The starting design is a 119-residue nanobody (VHH) set against a bacterial PE-PGRS family protein, of which the sequence here may be a single domain.

Target sequence: MITVNVKPGSKKGPLVQTHDDGTLTIYVPERAVDGKANEAVTKLLAAHLGVPKSRLELVSGATARVKRFRVTP

Starting design: EVQLVESGGGLVQPGGSLTLSCAASGFTFSLSGMAWYRQAPGKKRELVAGIGTEGITHYMDSVKGRFTISRDNAKNSVYLQMNSLRAEDTAVYYCAALDPFDDDDVAYWGQGTLVTVSS

Predicted starting complex, target first:
């Protein structure tokens, strides 16, 4: 389980920050925390983790800033 | 032109080791997730290992502890160290650059290098 704090509408983005507790902050230029932001976050997370996008599952937080992902087999 | 060129495949005995290399060109390697896939005869191509832009790694369960993926951004290269090889590891191994933009998992494929594990 991977916890991501999304910062939408950010001029810093696209950017991934890792934290000591194993959580991530992902900055995206997309303003909302919905479908378009979810797509942008998934792409950045996949590149960061080195996994194909089809192996990432959004488990919770589809419309929230705090999202949880799982890498599926 | 994008190129991914694999090398290092060959015939090896069970329990042996091989190192696969993949030299990349024609894209911004340091910004791309990289992976190794393999395909045995009659089977679908499957993800073996992946490595992220900051060096985070992922492995399929059957290779954990035996295979190590690594990357060298200065050389635009990705490697797969394969130890404790088994007959079921026999396959063509493909280097892949993961696709950050559209629905496809992989943006670019290499030509593949054959690994045969046999007594």
């Amino acid at each position: 389980m991977i916890t991501v704090n999304v910062k939408p509408g950010s001029k810093k983005g696209p950017l991934v920050q890792t934290h000591d507790d194993g959580t991530l902050t992902i900055y995206v230029p997309e303003r909302a925390v919905d479908g378009k932001a979810n797509e942008a976050v998934t792409k950045l997370l996949a590149a960061h983790l080195g996994v194909p996008k089809s192996r990432l599952e959004l488990v919770s937080g589809a419309t929230a800033r705090v999202k949880r992902f799982r890498v599926t087999p | 032109e994008v190129q991914l060129v694999e090398s290092g495949g060959g015939l090896v005995q069970p329990g042996g080791s091989l190192t696969l290399s993949c030299a990349a060109s024609g894209f911004t390697f340091s910004l791309s997730g990289m992976a190794w896939y393999r395909q045995a005869p009659g089977k679908k191509r499957e993800l073996v290992a992946g490595i992220g832009t900051e060096g985070i790694t992922h492995y399929m369960d059957s290779v954990k502890g035996r295979f190590t993926i690594s990357r060298d951004n200065a050389k635009n290269s990705v490697y797969l160290q394969m130890n404790s090889l088994r007959a079921e590891d026999t396959a063509v191994y493909y280097c892949a650059a993961l696709d950050p933009f559209d629905d496809d998992d992989v943006a670019y494929w290499g030509q593949g290098t054959l690994v045969t594990v046999s007594s």

All structures here are computed, so read every effect on binding as a prediction and none as a measurement. Residues are numbered sequentially along each chain, without an antibody numbering scheme.

The nanobody sits across a short target loop, G50 to P52, and the helical segments on either side. From CDR2, T53 lies against target A47 and shares a backbone-to-backbone hydrogen bond with it, while E54 rests on target H48, I56 on H48 and L49, and H58 on V51. Framework residue L47 leans on target P52 and R55. In CDR3, L98 covers the target loop, the backbone of F101 hydrogen-bonds to target K43, and the backbones of D99, D102 and D104 do the same with target K53. Binder D105 lies against target P52 and hydrogen-bonds to both the side chain and backbone of target S54.

Every mutation below is in the binder. Each variant is built on the working design, meaning the best one found up to that point.

The first variant is G33W+G52L+D103M. G33 in CDR1 grazes target A47, G52 skims the target from A47 to G50, and D103 just reaches target K53. After these mutations, the binder shows a large loss in predicted affinity. No reliable binding pose emerges. The glycines may sit where large side chains have no room, though the three effects cannot be separated.

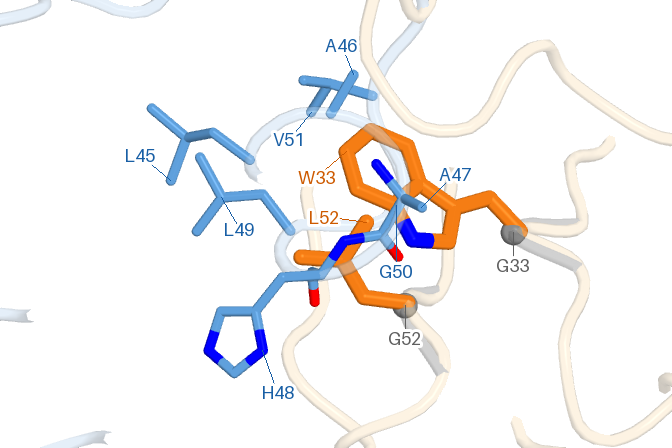
G52L and G33W overlaid on the earlier pose near target L45 to V51, with old side chains in gray, new ones in orange and target residues in blue. Only one of the repeated predictions is pictured each time, with dashes for its possible hydrogen bonds; a bond that most other predictions lack is treated as absent in the text.

H58N+F101L+D102E changes the histidine resting on target V51 and two CDR3 residues whose backbones bond to target K43 and K53. Applied to the starting design, the combination is predicted to favor binding, and it becomes the working design. N58 stays against V51 and adds hydrogen bonds to the backbone of target L49 and G50, while L101 and E102 keep the existing backbone bonds. A small amide suits exposed peptide groups at the end of a helix, making N58 a plausible contributor, although it is not tested alone.

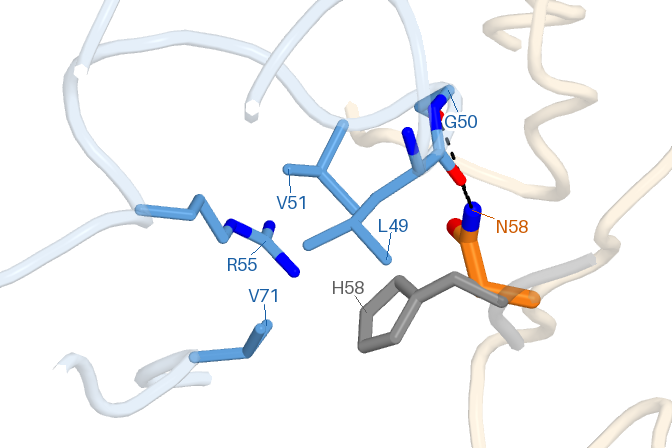
H58N beside target L49, G50 and V51.

S30I replaces a CDR1 serine that has no lasting contact with the target. If we introduce it, modeled binding stays about the same, and the working design keeps S30. The isoleucine also finds no partner, which fits a position outside the interface. The backbone bond from L101 to target K43 disappears at no evident cost.

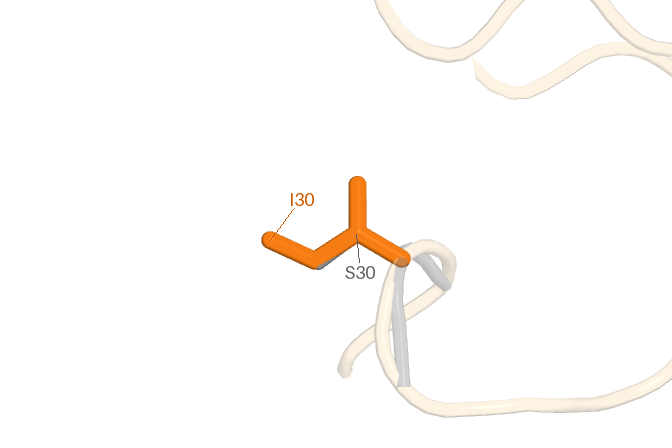
S30I, with no target residue near enough to draw.

E54G removes the side chain that lies against target H48. When it is introduced into the working design, predicted binding declines. Glycine makes no steady contact in its place, suggesting that the glutamate's packing is useful. Added flexibility in CDR2 may also carry a cost.

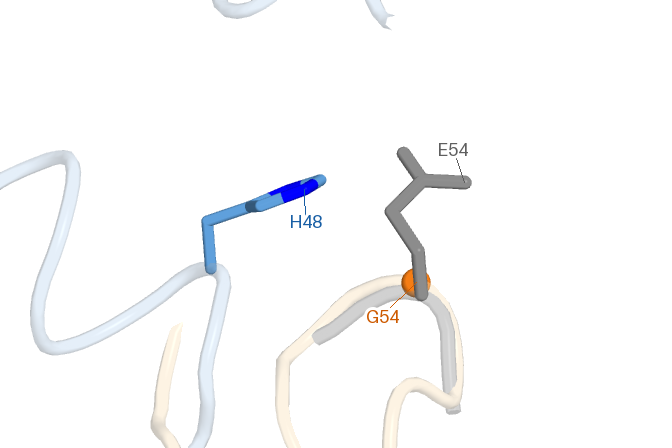
E54G beside target H48.

I51Y alters a CDR2 residue that only brushes target G50. The computed verdict is a severely impaired binder, with no dependable pose. So faint a contact does not explain the loss. This position usually points into the antibody fold, where tyrosine could disturb the support for CDR2.

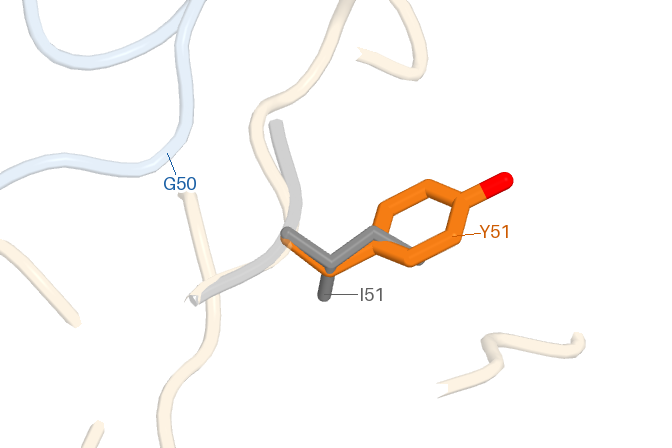
I51Y overlaid on the earlier pose near target G50.

In I56Q+P100E+E102Y, the original isoleucine packs against target H48 and L49, the proline grazes target K43 and K53, and the glutamate's backbone bonds to K53. After these mutations, the binder is expected to lose affinity. Yet Q56 keeps its packing and adds a hydrogen bond to H48, E100 meets target A47, and Y102 retains the backbone bond. The contacts leave the decline unexplained, and they show that an added hydrogen bond need not mean a better design.

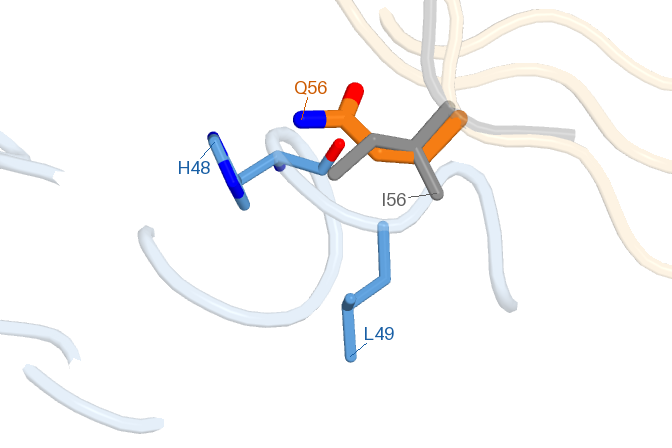
I56Q beside target H48 and L49.

D105S shortens the aspartate that rests on target P52 and S54 and hydrogen-bonds to the side chain and backbone of S54. Applied to the working design, it strongly disfavors modeled binding. The nanobody can no longer be placed with confidence. A carboxylate can accept bonds from a hydroxyl and a backbone NH together, and serine probably lacks the reach and charge to substitute.

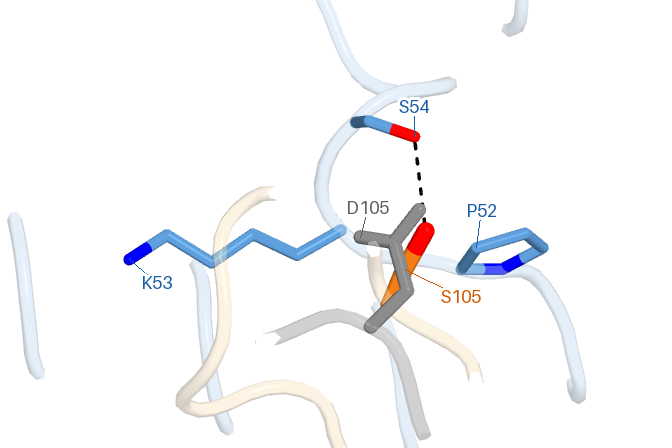
D105S with target P52, K53 and S54.

D105N changes the same partner of target P52 and S54, preserving its shape while removing its charge. If we introduce it, the prediction is much looser binding. Again there is no trustworthy pose. Asparagine exchanges an acceptor oxygen for a donor group, so this result points to the carboxylate itself as the feature the site recognizes.

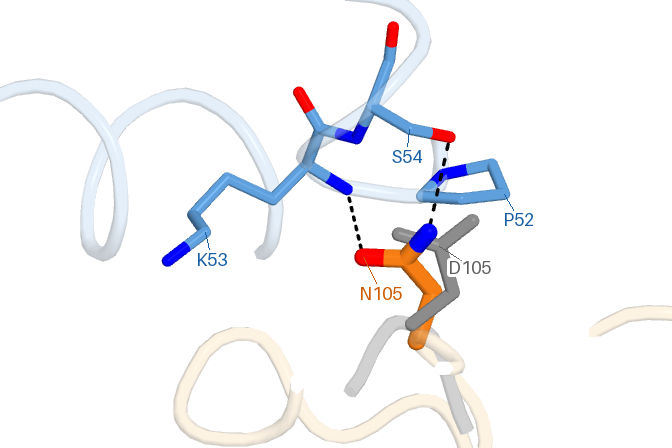
D105N with target P52, K53 and S54.

T53V puts a methyl in place of the hydroxyl on the threonine that packs against target A47 and bonds to its backbone. With this mutation, predicted binding declines. The backbone bond survives, but the packing on A47 is lost, as is that of E54 on target H48 and L98 on target P52. The hydroxyl may help hold CDR2 in a shape that seats the wider interface.

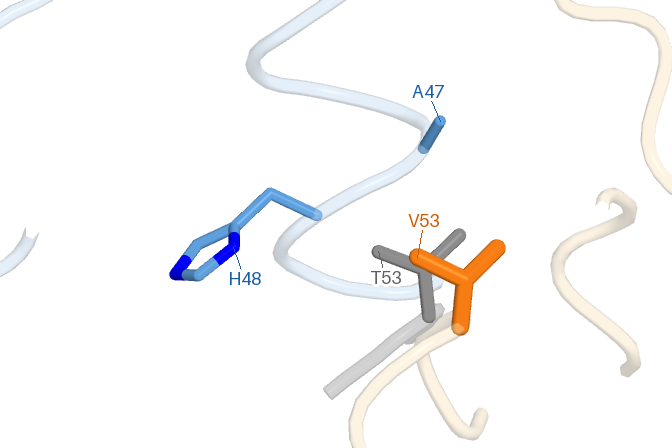
T53V beside target A47 and H48.

L98R+E102Q+D104N replaces the leucine covering target G50 to P52, the glutamate whose backbone bonds to target K53, and an aspartate now without a steady partner. The predicted verdict is a greatly impaired binder, for which no convincing pose is found. Arginine seems ill suited to a nonpolar patch, and all three mutations make CDR3 less negative near the target's lysines. Either effect could contribute.

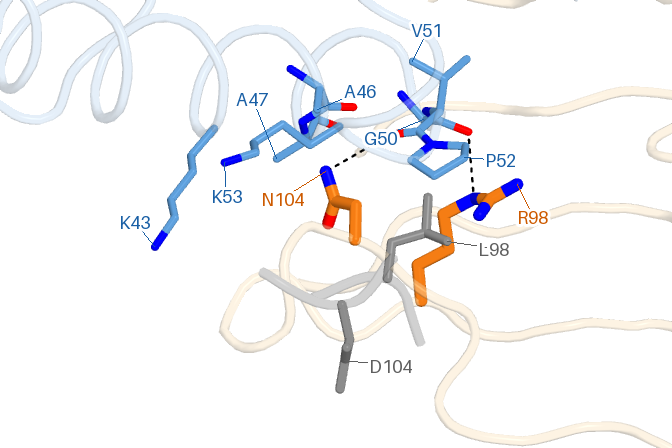
L98R and D104N with target K43, A47 and G50 to K53.

T53P+L98Y+D105V changes the residues that engage target A47, the G50 to P52 loop and S54, respectively. After these mutations, computed affinity falls steeply and the pose becomes uncertain. Losing the carboxylate could be enough, judging from the other substitutions at 105, but proline also removes a backbone NH and tyrosine may crowd the loop.

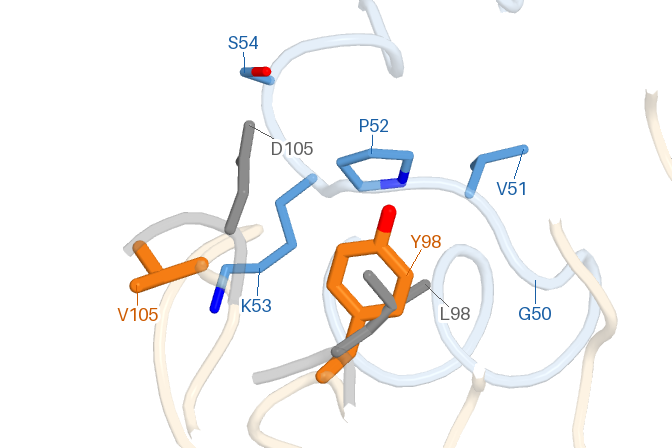
L98Y and D105V overlaid on the earlier pose near target G50 to S54.

E102H replaces the glutamate whose backbone bonds to target K53. Applied to the working design, it strongly favors predicted binding and is carried forward. H102 itself only grazes target K43, but its neighbors find new partners. P100 packs against target L44, and D103 forms a salt bridge with K43 while its backbone bonds to K53. Meanwhile I56 releases target L49, L98 releases target P52, and L101 loses its bond to K43. The gain is probably indirect: removing a long, charged side chain from this acidic loop may let CDR3 settle into a better fit.

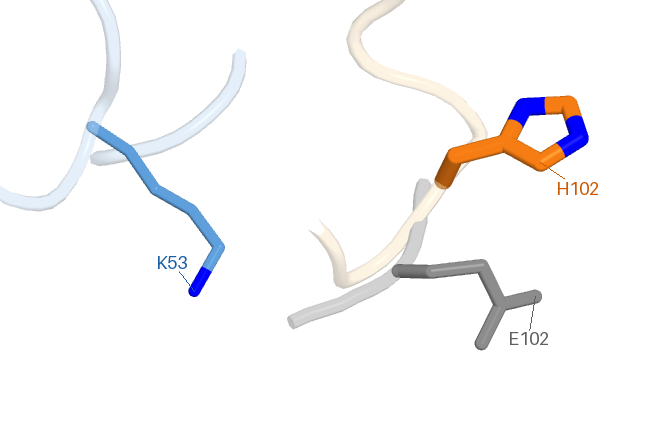
E102H near target K53.

G52D+E54D+L98Y alters the glycine skimming target A47 to G50, the glutamate on target H48 and the leucine on target G50 and V51. When these enter the new working design, modeled binding drops sharply, and no pose is well supported. Crowding at 52 or 98 is a reasonable suspicion, although the shorter reach at 54 could also matter.

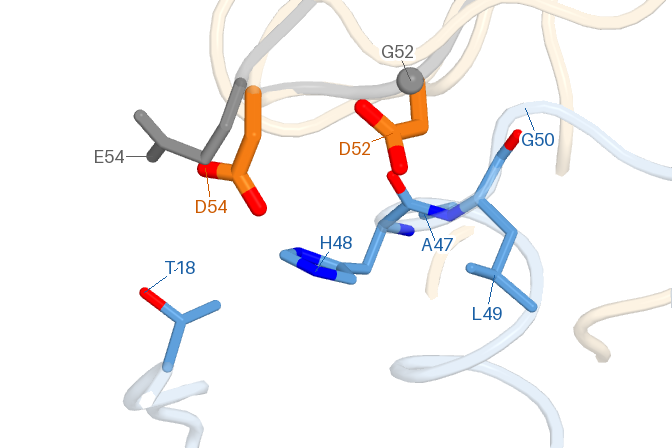
G52D and E54D overlaid on the earlier pose near target T18 and A47 to G50.

In M34N+I56L+P100M, the original methionine lightly touches target G50, the isoleucine rests on target H48, and the proline lies against target K43, L44 and A47. If we introduce all three, we expect looser binding. N34 and L56 preserve their contacts, but M100 keeps only A47. Target K53 now bonds to the backbones of binder D99, H102 and D104 instead of D103, much as in the starting design. This suggests that proline helps hold the newer CDR3 arrangement, though the other mutations may share the blame.

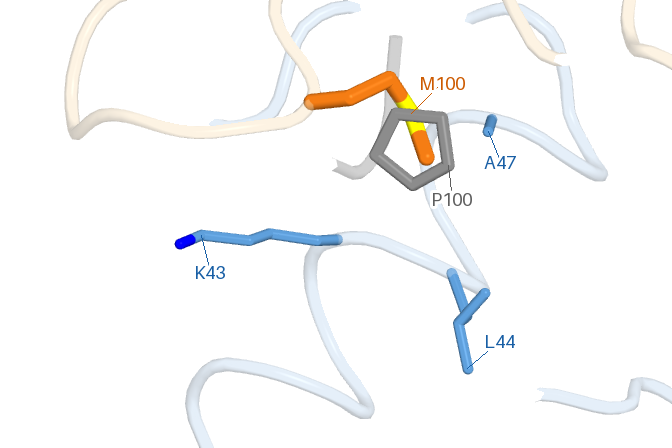
P100M beside target K43, L44 and A47.

H102S puts a small polar residue in place of the histidine that grazes target K43. When it is introduced, predicted binding holds about steady, and the working design retains H102. Serine makes only glancing contact with target K43 and K53, and D105 loses a hydrogen bond it had been making to the K53 backbone. The histidine ring therefore seems unnecessary for the earlier gain.

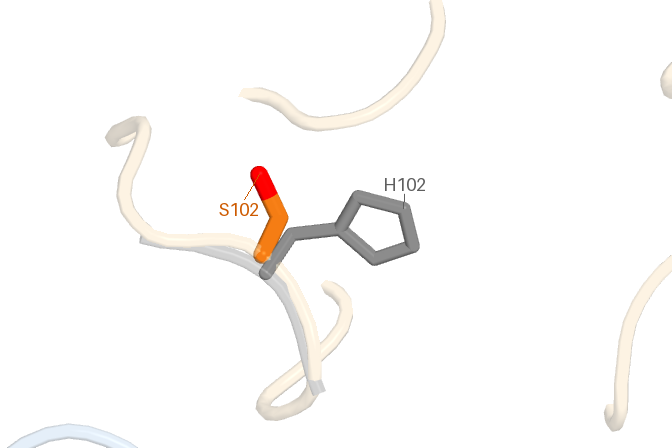
H102S, with no target residue within drawing range.

D105V, now on its own, replaces the aspartate that packs against target P52 and S54 and bonds to the S54 hydroxyl and the backbone of K53 and S54. The computed verdict is a much poorer binder. Valine still lies against P52, K53 and S54, and L98 regains P52, but the aspartate's hydrogen bonds are gone. Nonpolar contact apparently cannot compensate for leaving those polar groups without their partner.

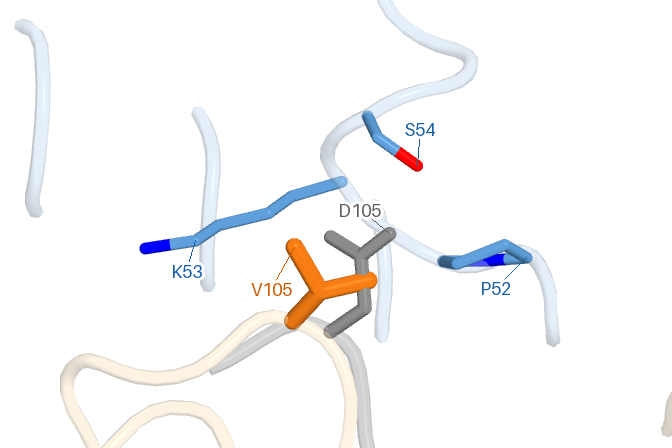
D105V beside target P52, K53 and S54.

S32T+T53P+D105V changes a CDR1 serine with no regular target contact, the threonine on target A47 and the aspartate bonded to target K53 and S54. After these mutations, the binder shows a large predicted loss in affinity and has no credible pose. D105V alone retains a pose, so the additional disruption plausibly comes from proline constraining CDR2, though S32T cannot be excluded.

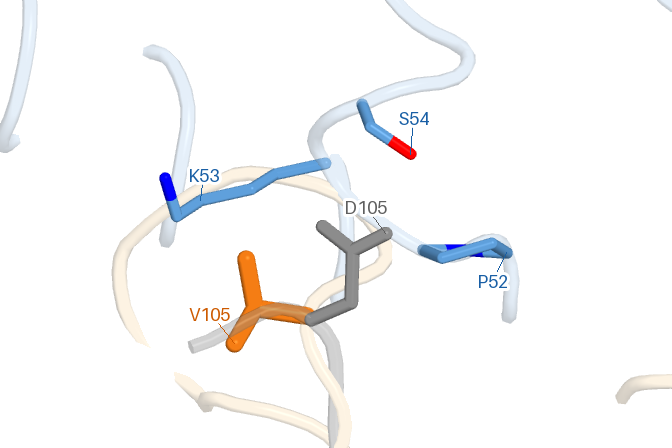
D105V overlaid on the earlier pose near target P52, K53 and S54.

H102R exchanges the histidine at the edge of target K43 for a long, positive side chain. Applied to the working design, it is predicted to disfavor binding. Arginine only brushes target K53. I56 recovers target L49, but P100 leaves target L44 and D105 loses its bond to the K53 backbone. Since serine also loses that bond without penalty, the lost proline packing or repulsion from the target's lysines is the likelier cause.

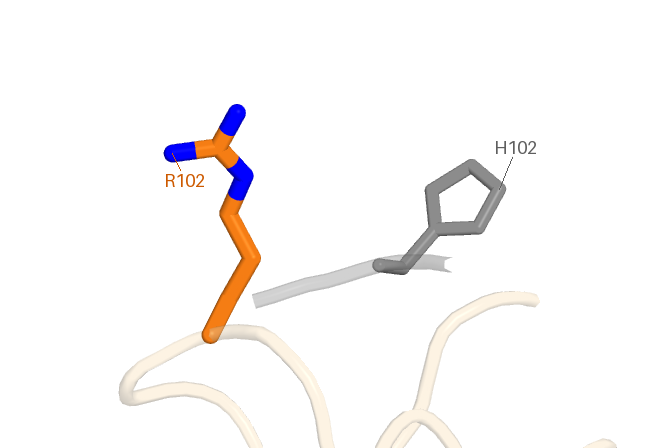
H102R, with the earlier binder overlaid on the new pose and no target residue close enough to show.

G33W+G52T+I56S replaces the glycine near target A47, the glycine along target A47 to G50 and the isoleucine on target H48. If we introduce them, modeled binding becomes far looser, with no reliable placement of the nanobody. Added bulk at the glycines may again prevent a close approach to the helix, and serine offers less surface to H48.

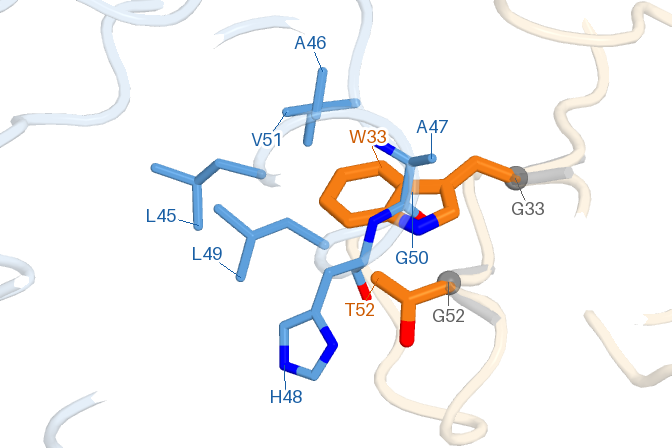
G33W and G52T overlaid on the earlier pose near target L45 to V51.

The best design overall carries H58N+F101L+D102H relative to the start, with position 102 having passed through glutamate. It is predicted to bind far better than the starting design, and its interface is modeled with confidence.

Final design: EVQLVESGGGLVQPGGSLTLSCAASGFTFSLSGMAWYRQAPGKKRELVAGIGTEGITNYMDSVKGRFTISRDNAKNSVYLQMNSLRAEDTAVYYCAALDPLHDDDVAYWGQGTLVTVSS

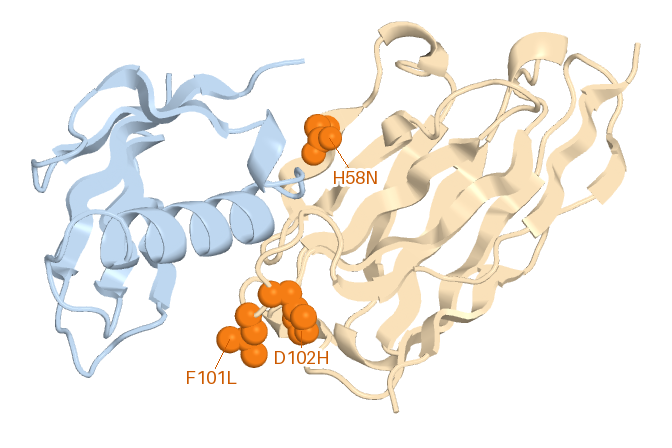
The final complex, with the target in pale blue, the binder in pale orange and side chains that differ from the start as orange spheres.

Against this target, the predictions most clearly favor aspartate at binder position 105, where it meets the S54 hydroxyl and the backbone of target K53 and S54. Serine, asparagine and valine are all very costly there. In CDR2, they favor threonine at 53 against target A47 and glutamate at 54 against target H48. The best design also places I56 on H48, N58 at the backbone of target L49 and G50, L98 over target G50 and V51, and L47 on target P52 and R55, although no single mutation isolates their contributions.

The preferred CDR3 lays P100 against the target helix and pairs D103 with target K43. That arrangement goes with a largely uncharged polar residue at 102, where histidine and serine fare better than glutamate or arginine. The predictions argue against tyrosine at 51 and, on the evidence of combined mutations only, against side chains at G33 and G52, proline at 53, and arginine or tyrosine at 98. What they favor is a close, uncrowded fit over the target's helix and loop, with carboxylates placed where the target offers them a partner.